Q: This site mixes arginines and a glutamate with small hydroxyl side chains and a little exposed hydrophobic surface. How does an antibody satisfy them all at once? The target is an XRE family transcriptional regulator from Desulfovibrio, possibly a single domain of it.

Target sequence: MLRSNLKKIMNEKKVTYKELEARTGLSSQTITRARNHLIIECRMSTLLNIAQALDVKVKDLFSE

Starting antibody Fv: VH: EVQLQQSGAELVRAGSSVKMSCKASGYTYPDDSVNWVKQRPGQGLEWIGYILTYIDYIKYNEKFKGKTTLTVDKSSSTAYMQLRSLTSEDSAVYFCARRYYPNDDDLGEYWGQGTTLTVSS VL: DISMTQGTSSLSARLGDRVTISCRASQDIEKNLNWYQQKPDGTVSLLIYYASKLQSGVPSRFSGSGSGTDYSLTISTLEQEDIATYFCQQYDDLPYTFGGGTKLEIK

Co-folded model of the target and the binder:
């Protein structure tokens, strides 16, 4: 099952919603979608934006 | 205007299978999901699962895994749900709902009219 | 599973009243909550997503609010066409789950 790692990464790096919004220009709605099972429905450009903002690779946003 | 047309009411015998359809019209098909929901009187609404229309990605509620098969025919813009090994507990109205994101922050979601399934012994 | 509780199963109000329907989740759902309207003929439509965002075409008299575990739907000025059953639904985690519904009647 493909799952999101975004919540875990944000907790480990101590990055809040507000800070990730500032870094990415994304809304909290989009960030919550990327933080749960709906990550599979996010645009790849959105996931690349998030990964770059957190200094991780896109693949690190997912777990199986 | 987006419209979801579901197949007509079904009266079927216990132990058989049924396949119902959900056809979308009134828009170009972006990447979207089709959700299925069961409604029985006194049981409320239950989410059955969803299928992404552009890739083979399906999520089932564990309660319906093994009972249900979700498929899509992209060429006809039609999603299908098959229920197998029917019992009286499967008698319900079944809705399809199409969800899509025209951009990251906007959601579109539209429901079909429902298909009534009656399972006779 | 995340359980969704609508504390009132039935509500009567007058035309023009301000009506509030509540919904509570068994855990923080991070505003991943929809409100649905089911008309007496059985027709279901989305009113509000992400707790507070109106779907296109939904009248502005509808609004949603809340965060964490506590959410509400408000109809600022009740109209005859608002006679329906209202459901909340969480999409924070699978399986998606619905509240039991609140039937709204005009008295």
């Amino acid at each position: 099952m493909l799952r999101s790692n975004l919540k875990k990464i944000m907790n480990e790096k101590k990055v809040t919603y507000k800070e990730l919004e500032a870094r990415t220009g994304l809304s909290s709605q989009t960030i919550t979608r990327a933080r749960n099972h709906l990550i599979i429905e996010c645009r790849m450009s959105t996931l690349l934006n998030i990964a770059q903002a957190l200094d991780v690779k896109v693949k690190d946003l997912f777990s199986e | 205007e987006v419209q979801l047309q579901q197949s007509g009411a079904e009266l079927v015998r216990a132990g058989s299978s049924v396949k119902m359809s959900c056809k979308a019209s009134g828009y170009t098909y972006p990447d979207d999901s089709v959700n299925w929901v069961k409604q029985r009187p006194g049981q409320g609404l239950e989410w059955i699962g969803y299928i992404l229309t552009y890739i083979d990605y399906i999520k089932y509620n564990e309660k319906f895994k093994g009972k249900t098969t979700l498929t899509v025919d992209k060429s006809s813009s039609t999603a299908y749900m098959q229920l197998r090994s029917l019992t009286s507990e499967d008698s319900a109205v079944y809705f399809c709902a199409r969800r899509y994101y025209p951009n990251d922050d906007d959601l579109g979601e539209y429901w079909g009219q429902g298909t009534t399934l009656t399972v006779s012994s | 599973d995340i359980s969704m509780t609508q504390g009132t199963s039935s509500l009567s109000a007058r035309l023009g009243d301000r009506v509030t329907i509540s919904c509570r989740a068994s855990q923080d759902i991070e505003k991943n909550l929809n409100w649905y309207q089911q008309k007496p003929d059985g027709t279901v439509s989305l009113l509000i997503y992400y707790a507070s965002k109106l779907q296109s075409g939904v009248p502005s008299r509808f609004s949603g609010s809340g965060s964490g575990t506590d959410y509400s739907l408000t109809i600022s000025t009740l109209e005859q066409e608002d006679i329906a059953t209202y459901f909340c639904q969480q999409y924070d985690d699978l399986p998606y789950t619905f509240g039991g519904g609140t039937k709204l009647e005009i008295k």

A: It must match charges and replace the hydrogen bonds that buried groups lose with water. Every structure and outcome here, however plausible, is computed rather than measured. HC and LC mark the antibody's heavy and light chains, each numbered sequentially.

Q: If HC Pro102Gly/LC Tyr96Ser is the only difference from the start, does binding stay the same?

A: No, it is predicted to decrease. HC Pro102 makes a backbone hydrogen bond to target Arg43, while LC Tyr96 rests against target His37 and hydrogen-bonds to it. The variant has no reliable placement; a looser loop or the missing ring could be responsible.

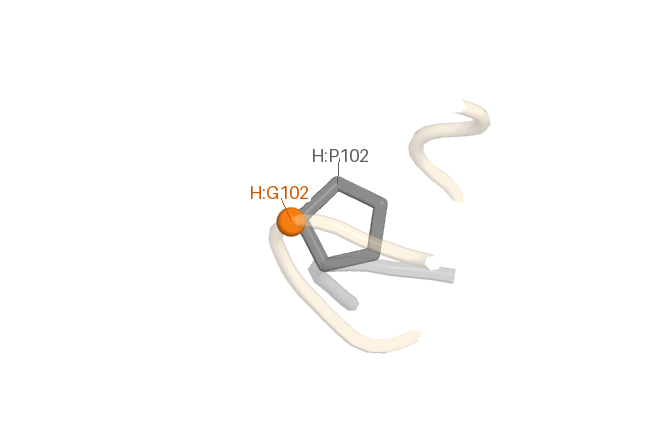
HC Pro102Gly is overlaid on the earlier pose, old side chain gray and new orange, with no target residue (blue elsewhere) near enough to draw. These views use one predicted model apiece and draw its polar contacts as dashes; the text goes by what most predictions agree on, which may be fewer bonds.

Q: What happens with HC Asp105Glu?

A: Predicted binding weakens. The aspartate hydrogen-bonds to target Ser27 and Thr30, with a backbone bond to Gln29. Glutamate's contacts are uncertain, but it keeps the charge, which suggests that reach matters here.

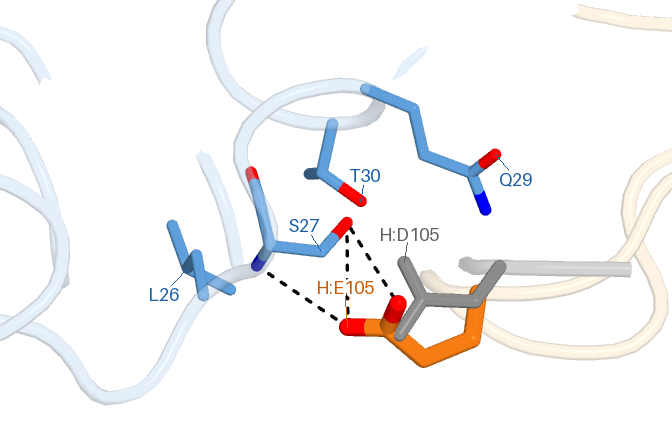
HC Asp105Glu is shown with target Leu26, Ser27, Gln29 and Thr30.

Q: Is HC Tyr50His/LC Tyr50Gln an upgrade or a downgrade?

A: A predicted downgrade. HC Tyr50 only grazes the target, whereas LC Tyr50 lies across target Ser28, Gln29 and Thr32 and hydrogen-bonds to Ser28. Losing that broad ring seems the likelier cost, but the mutations come together and yield no dependable structure.

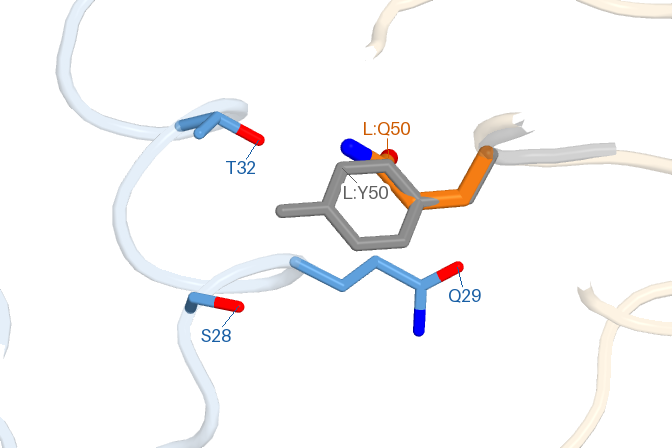
LC Tyr50Gln is overlaid on the earlier pose beside target Ser28, Gln29 and Thr32.

Q: Does HC Tyr57Phe improve on the working design?

A: No, it is a predicted step backward. The tyrosine sits against target Ile40. Phenylalanine lacks only the hydroxyl, yet the complex becomes uncertain, and that packing contact does not explain why.

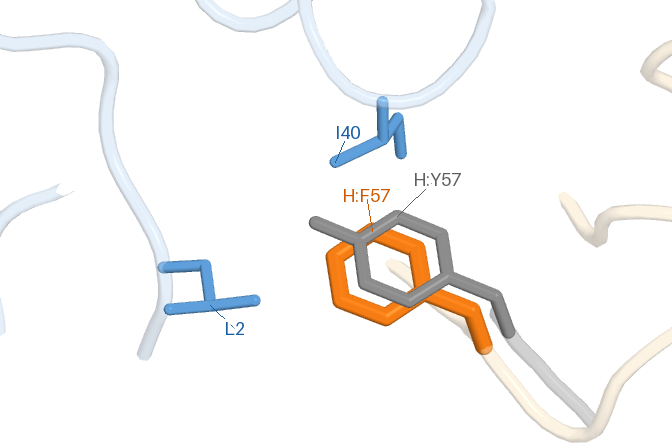
HC Tyr57Phe appears with target Leu2 and Ile40.

Q: With only HC Tyr57Ser/HC Asp105Asn, does binding hold steady?

A: No, it is expected to fall, so the starting sequence remains the working design. Serine removes the ring covering target Ile40, and asparagine removes the charge beside target Ser27 and Thr30. Either might hurt; the new contacts cannot be assigned.

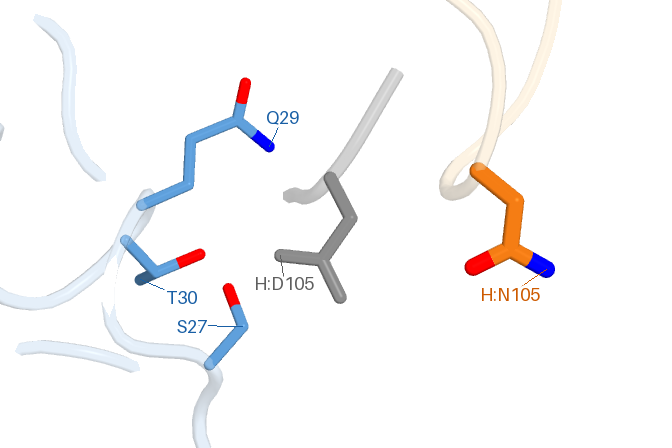
HC Asp105Asn is overlaid on the earlier pose near target Ser27, Gln29 and Thr30.

Q: What does LC Asn32Ser do to binding?

A: Predicted binding improves, and the mutation joins the working design. Both side chains, in the first light-chain loop, merely brush target Thr32 and Asn36. A smaller residue may fit more easily, but the contacts do not explain the gain.

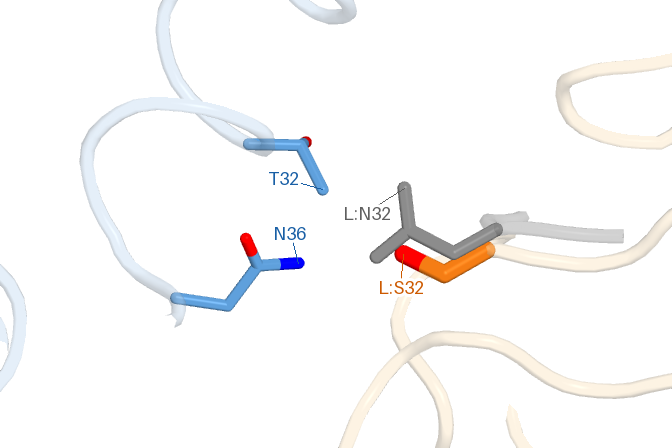
LC Asn32Ser is shown with target Thr32 and Asn36.

Q: Upgrade or downgrade for HC Asn103Glu/LC Ser32Asp?

A: A large predicted downgrade. HC Asn103 skims target Arg43, and LC Ser32 skims target Thr32 and Asn36. The variant cannot be placed with confidence. Perhaps the added carboxylates shed water without finding good partners.

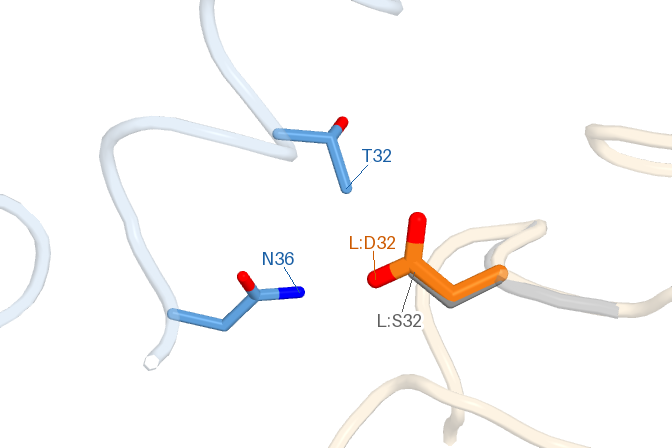
LC Ser32Asp is overlaid on the earlier pose beside target Thr32 and Asn36.

Q: Is HC Asn103Gln/LC Tyr91His an improvement?

A: No, a long step backward in the prediction. Glutamine still grazes target Arg43, and histidine, like tyrosine, meets target Leu38. However, the antibody shifts: HC Leu52 leaves target Glu41, and target Gln29 loses its backbone bond with HC Asp105 and its packing with LC Lys53. A smaller, more polar ring may suit leucine less well.

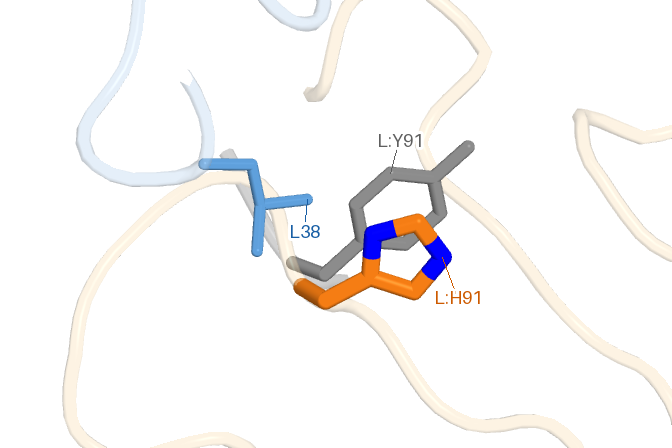
LC Tyr91His appears with target Leu38.

Q: If LC Ser32His/LC Tyr91Asn is the only change, is binding the same?

A: No, computed binding decreases. Both new residues lean on target Leu38, asparagine adds a backbone bond to target His37, and the heavy chain gains contacts with target Leu2 and Ile40. But LC Glu30 loses its salt bridge to target Lys7 and hydrogen bond to target Tyr17, and HC Leu52 leaves target Glu41. Those losses may outweigh the gains.

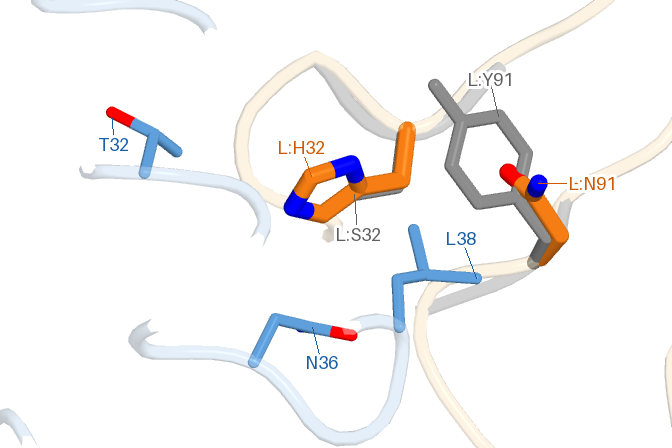
LC Ser32His/LC Tyr91Asn is shown with target Thr32, Asn36 and Leu38, the old binder overlaid on the new pose.

Q: What happens if we go with HC Pro102Leu?

A: Predicted binding is roughly unchanged, and proline stays. The backbone bond to target Arg43 fades to a glancing contact, while HC Lys59 settles against target Met1. Proline itself appears dispensable.

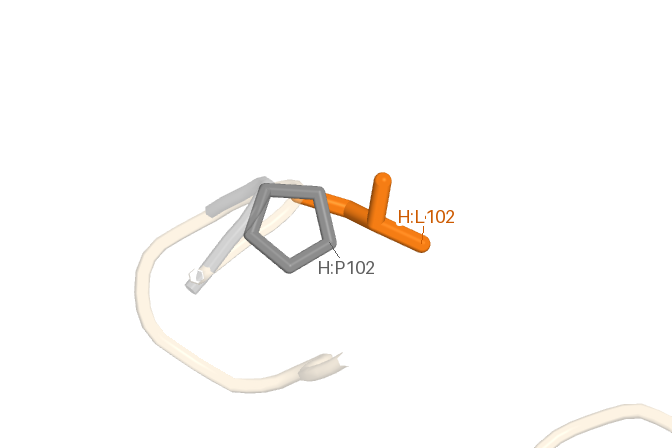
HC Pro102Leu is shown with no target residue near enough to draw.

Q: Is HC Tyr101Pro/HC Asn103Ser a move up or down?

A: Down, by prediction. Tyrosine lies against target Arg33; proline instead meets target Arg43, which position 103 still only brushes. The antibody moves, gaining contacts with target Met44, Lys59 and Phe62, but HC Asp105 loses its bonds to target Ser27 and Gln29, and HC Leu52 leaves target Glu41. Proline may be reshaping this third heavy-chain loop.

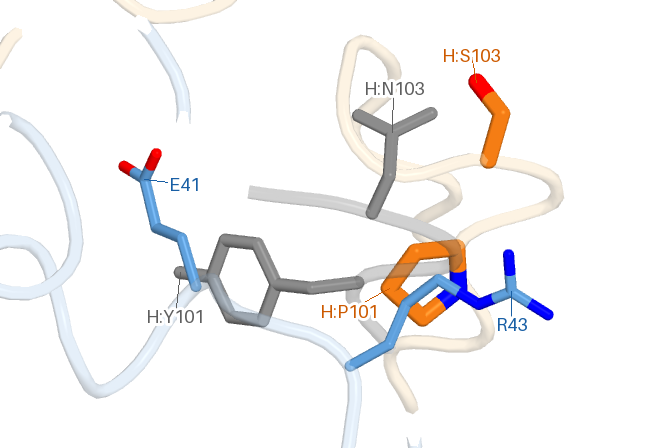
HC Tyr101Pro/HC Asn103Ser is shown with target Glu41 and Arg43, the old binder overlaid on the new pose.

Q: Does LC Glu30Trp/LC Leu94Tyr beat the working design?

A: No, it is predicted to be far worse. LC Glu30 forms salt bridges with target Lys7 and Arg35 and a hydrogen bond with Tyr17, while LC Leu94 touches target His37. No trustworthy arrangement emerges. Tryptophan cannot replace those charge pairs, making it the likelier culprit, though this round does not isolate it.

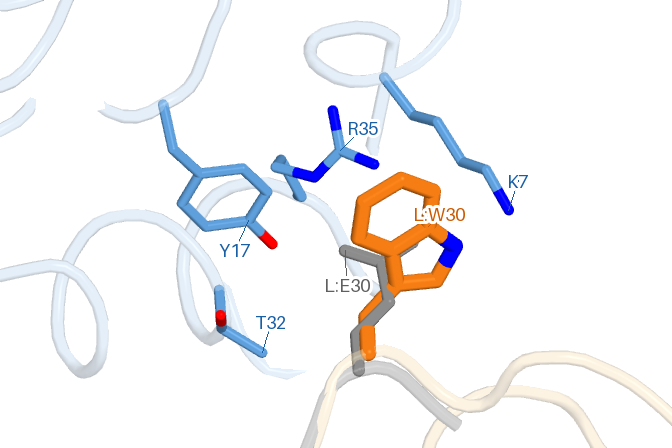
LC Glu30Trp appears with target Lys7, Tyr17, Thr32 and Arg35.

Q: With just HC Tyr101Phe/HC Asn103Met, does binding remain the same?

A: Yes, about the same in the prediction. Phenylalanine keeps the packing against target Arg33, suggesting that the hydroxyl adds little, and methionine stays at the fringe of target Arg43. Neither is kept.

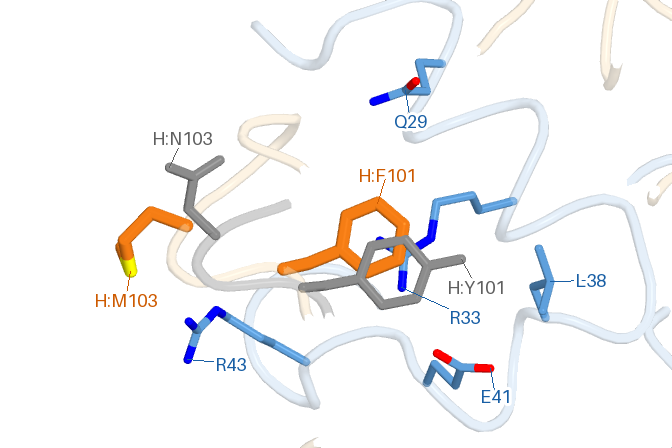
HC Tyr101Phe/HC Asn103Met is shown with target Gln29, Arg33, Leu38, Glu41 and Arg43.

Q: What comes of HC Leu52Thr/LC Leu94Phe?

A: Little change in predicted binding, so the working design stands. Threonine gives up leucine's contacts with target Ile40 and Glu41. Phenylalanine keeps target His37 and reaches target Met1, as does HC Lys59, while HC Tyr101 meets target Glu41. Gains and losses may cancel.

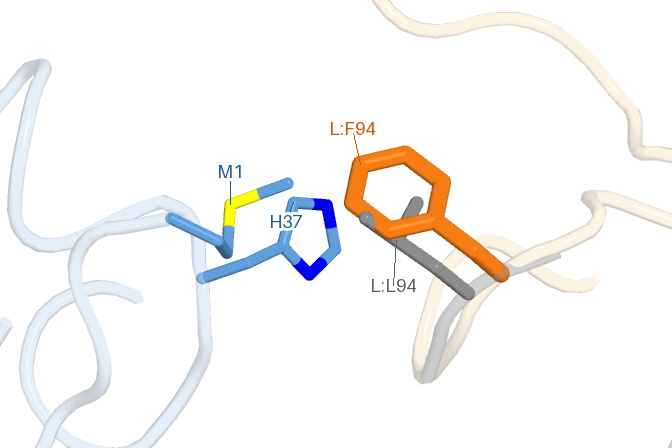
LC Leu94Phe appears with target Met1 and His37.

Q: Is HC Tyr101Arg/HC Leu107Tyr an upgrade or a downgrade?

A: A predicted upgrade, and both mutations carry forward. Arginine preserves the packing against target Arg33, despite their like charges, and adds a salt bridge to target Glu41. LC Asp92 gains a backbone bond to target His37. Position 107 makes no lasting target contact either way, so the bridge is a plausible cause, though tyrosine could help indirectly.

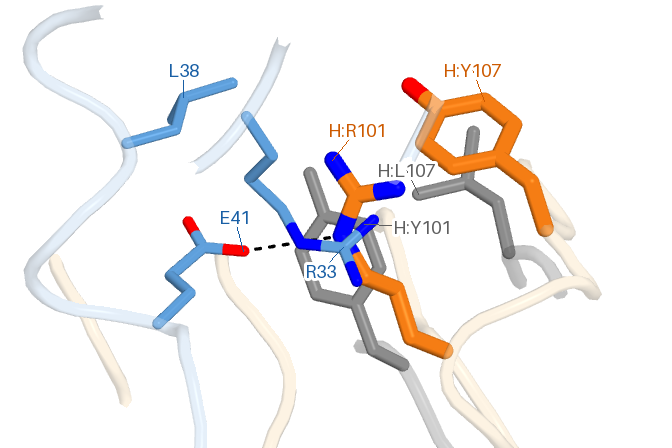
HC Tyr101Arg/HC Leu107Tyr is shown with target Arg33, Leu38 and Glu41.

Q: Is HC Lys59Asn/HC Asn103Gly an improvement on that?

A: Yes, a predicted improvement, and both are kept. Position 59 only grazes target Met1 before and after. Glycine trades a faint contact with target Arg43 for a backbone bond to target Arg33. HC Arg99 gains a salt bridge to target Glu41, whose backbone now hydrogen-bonds with HC Arg101. Glycine's flexibility may let the loop settle, but the credit belongs to the pair.

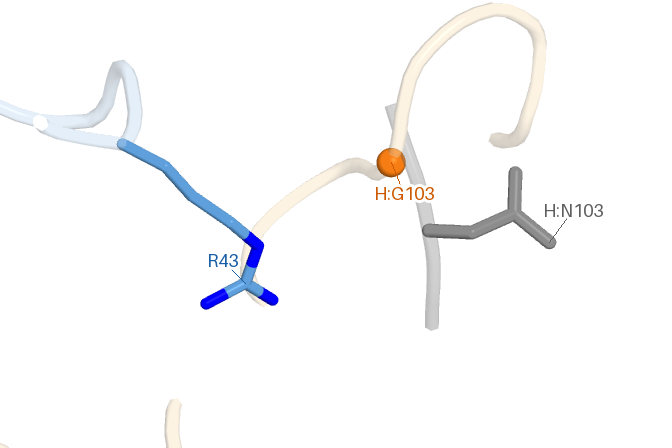
HC Asn103Gly appears with target Arg43.

Q: Which design is best overall?

A: The one carrying HC Lys59Asn/HC Tyr101Arg/HC Asn103Gly/HC Leu107Tyr/LC Asn32Ser. It is predicted to bind far better than the start, with moderate confidence in the modelled interface.

Final sequence: VH: EVQLQQSGAELVRAGSSVKMSCKASGYTYPDDSVNWVKQRPGQGLEWIGYILTYIDYINYNEKFKGKTTLTVDKSSSTAYMQLRSLTSEDSAVYFCARRYRPGDDDYGEYWGQGTTLTVSS VL: DISMTQGTSSLSARLGDRVTISCRASQDIEKSLNWYQQKPDGTVSLLIYYASKLQSGVPSRFSGSGSGTDYSLTISTLEQEDIATYFCQQYDDLPYTFGGGTKLEIK

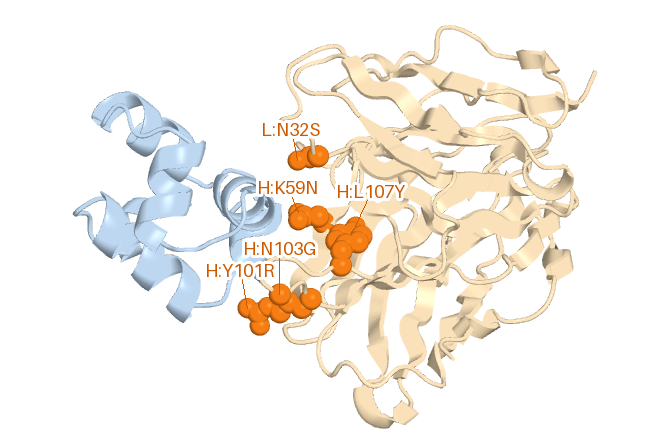
The whole final complex shows the target in pale blue and the binder in pale orange, with side chains that differ from the start as orange spheres.

Q: So what does this target want from a binder?

A: The predictions favor well-placed opposite charges: LC Glu30 facing target Lys7 and Arg35, and HC Arg99 and Arg101 around target Glu41. In the final model, HC Arg99 holds that salt bridge, while HC Arg101 bonds to the backbone of target Glu41 and Cys42. They also favor short acidic side chains near target Ser27 and Thr30, where HC Asp104 now makes the hydrogen bonds and HC Asp105 rests against Ser27.

Tyrosines supply much of the favored packing: LC Tyr50 over target Ser28, Gln29 and Thr32, LC Tyr91 on target Leu38, LC Tyr96 on target His37, and HC Tyr57 on target Ile40. Serine at LC 32 and glycine at HC 103 suit the margins.

The predictions argue against replacing those tyrosines, lengthening HC Asp105, removing the charge of LC Glu30 or adding acids at those margins, although much of that evidence comes from paired mutations.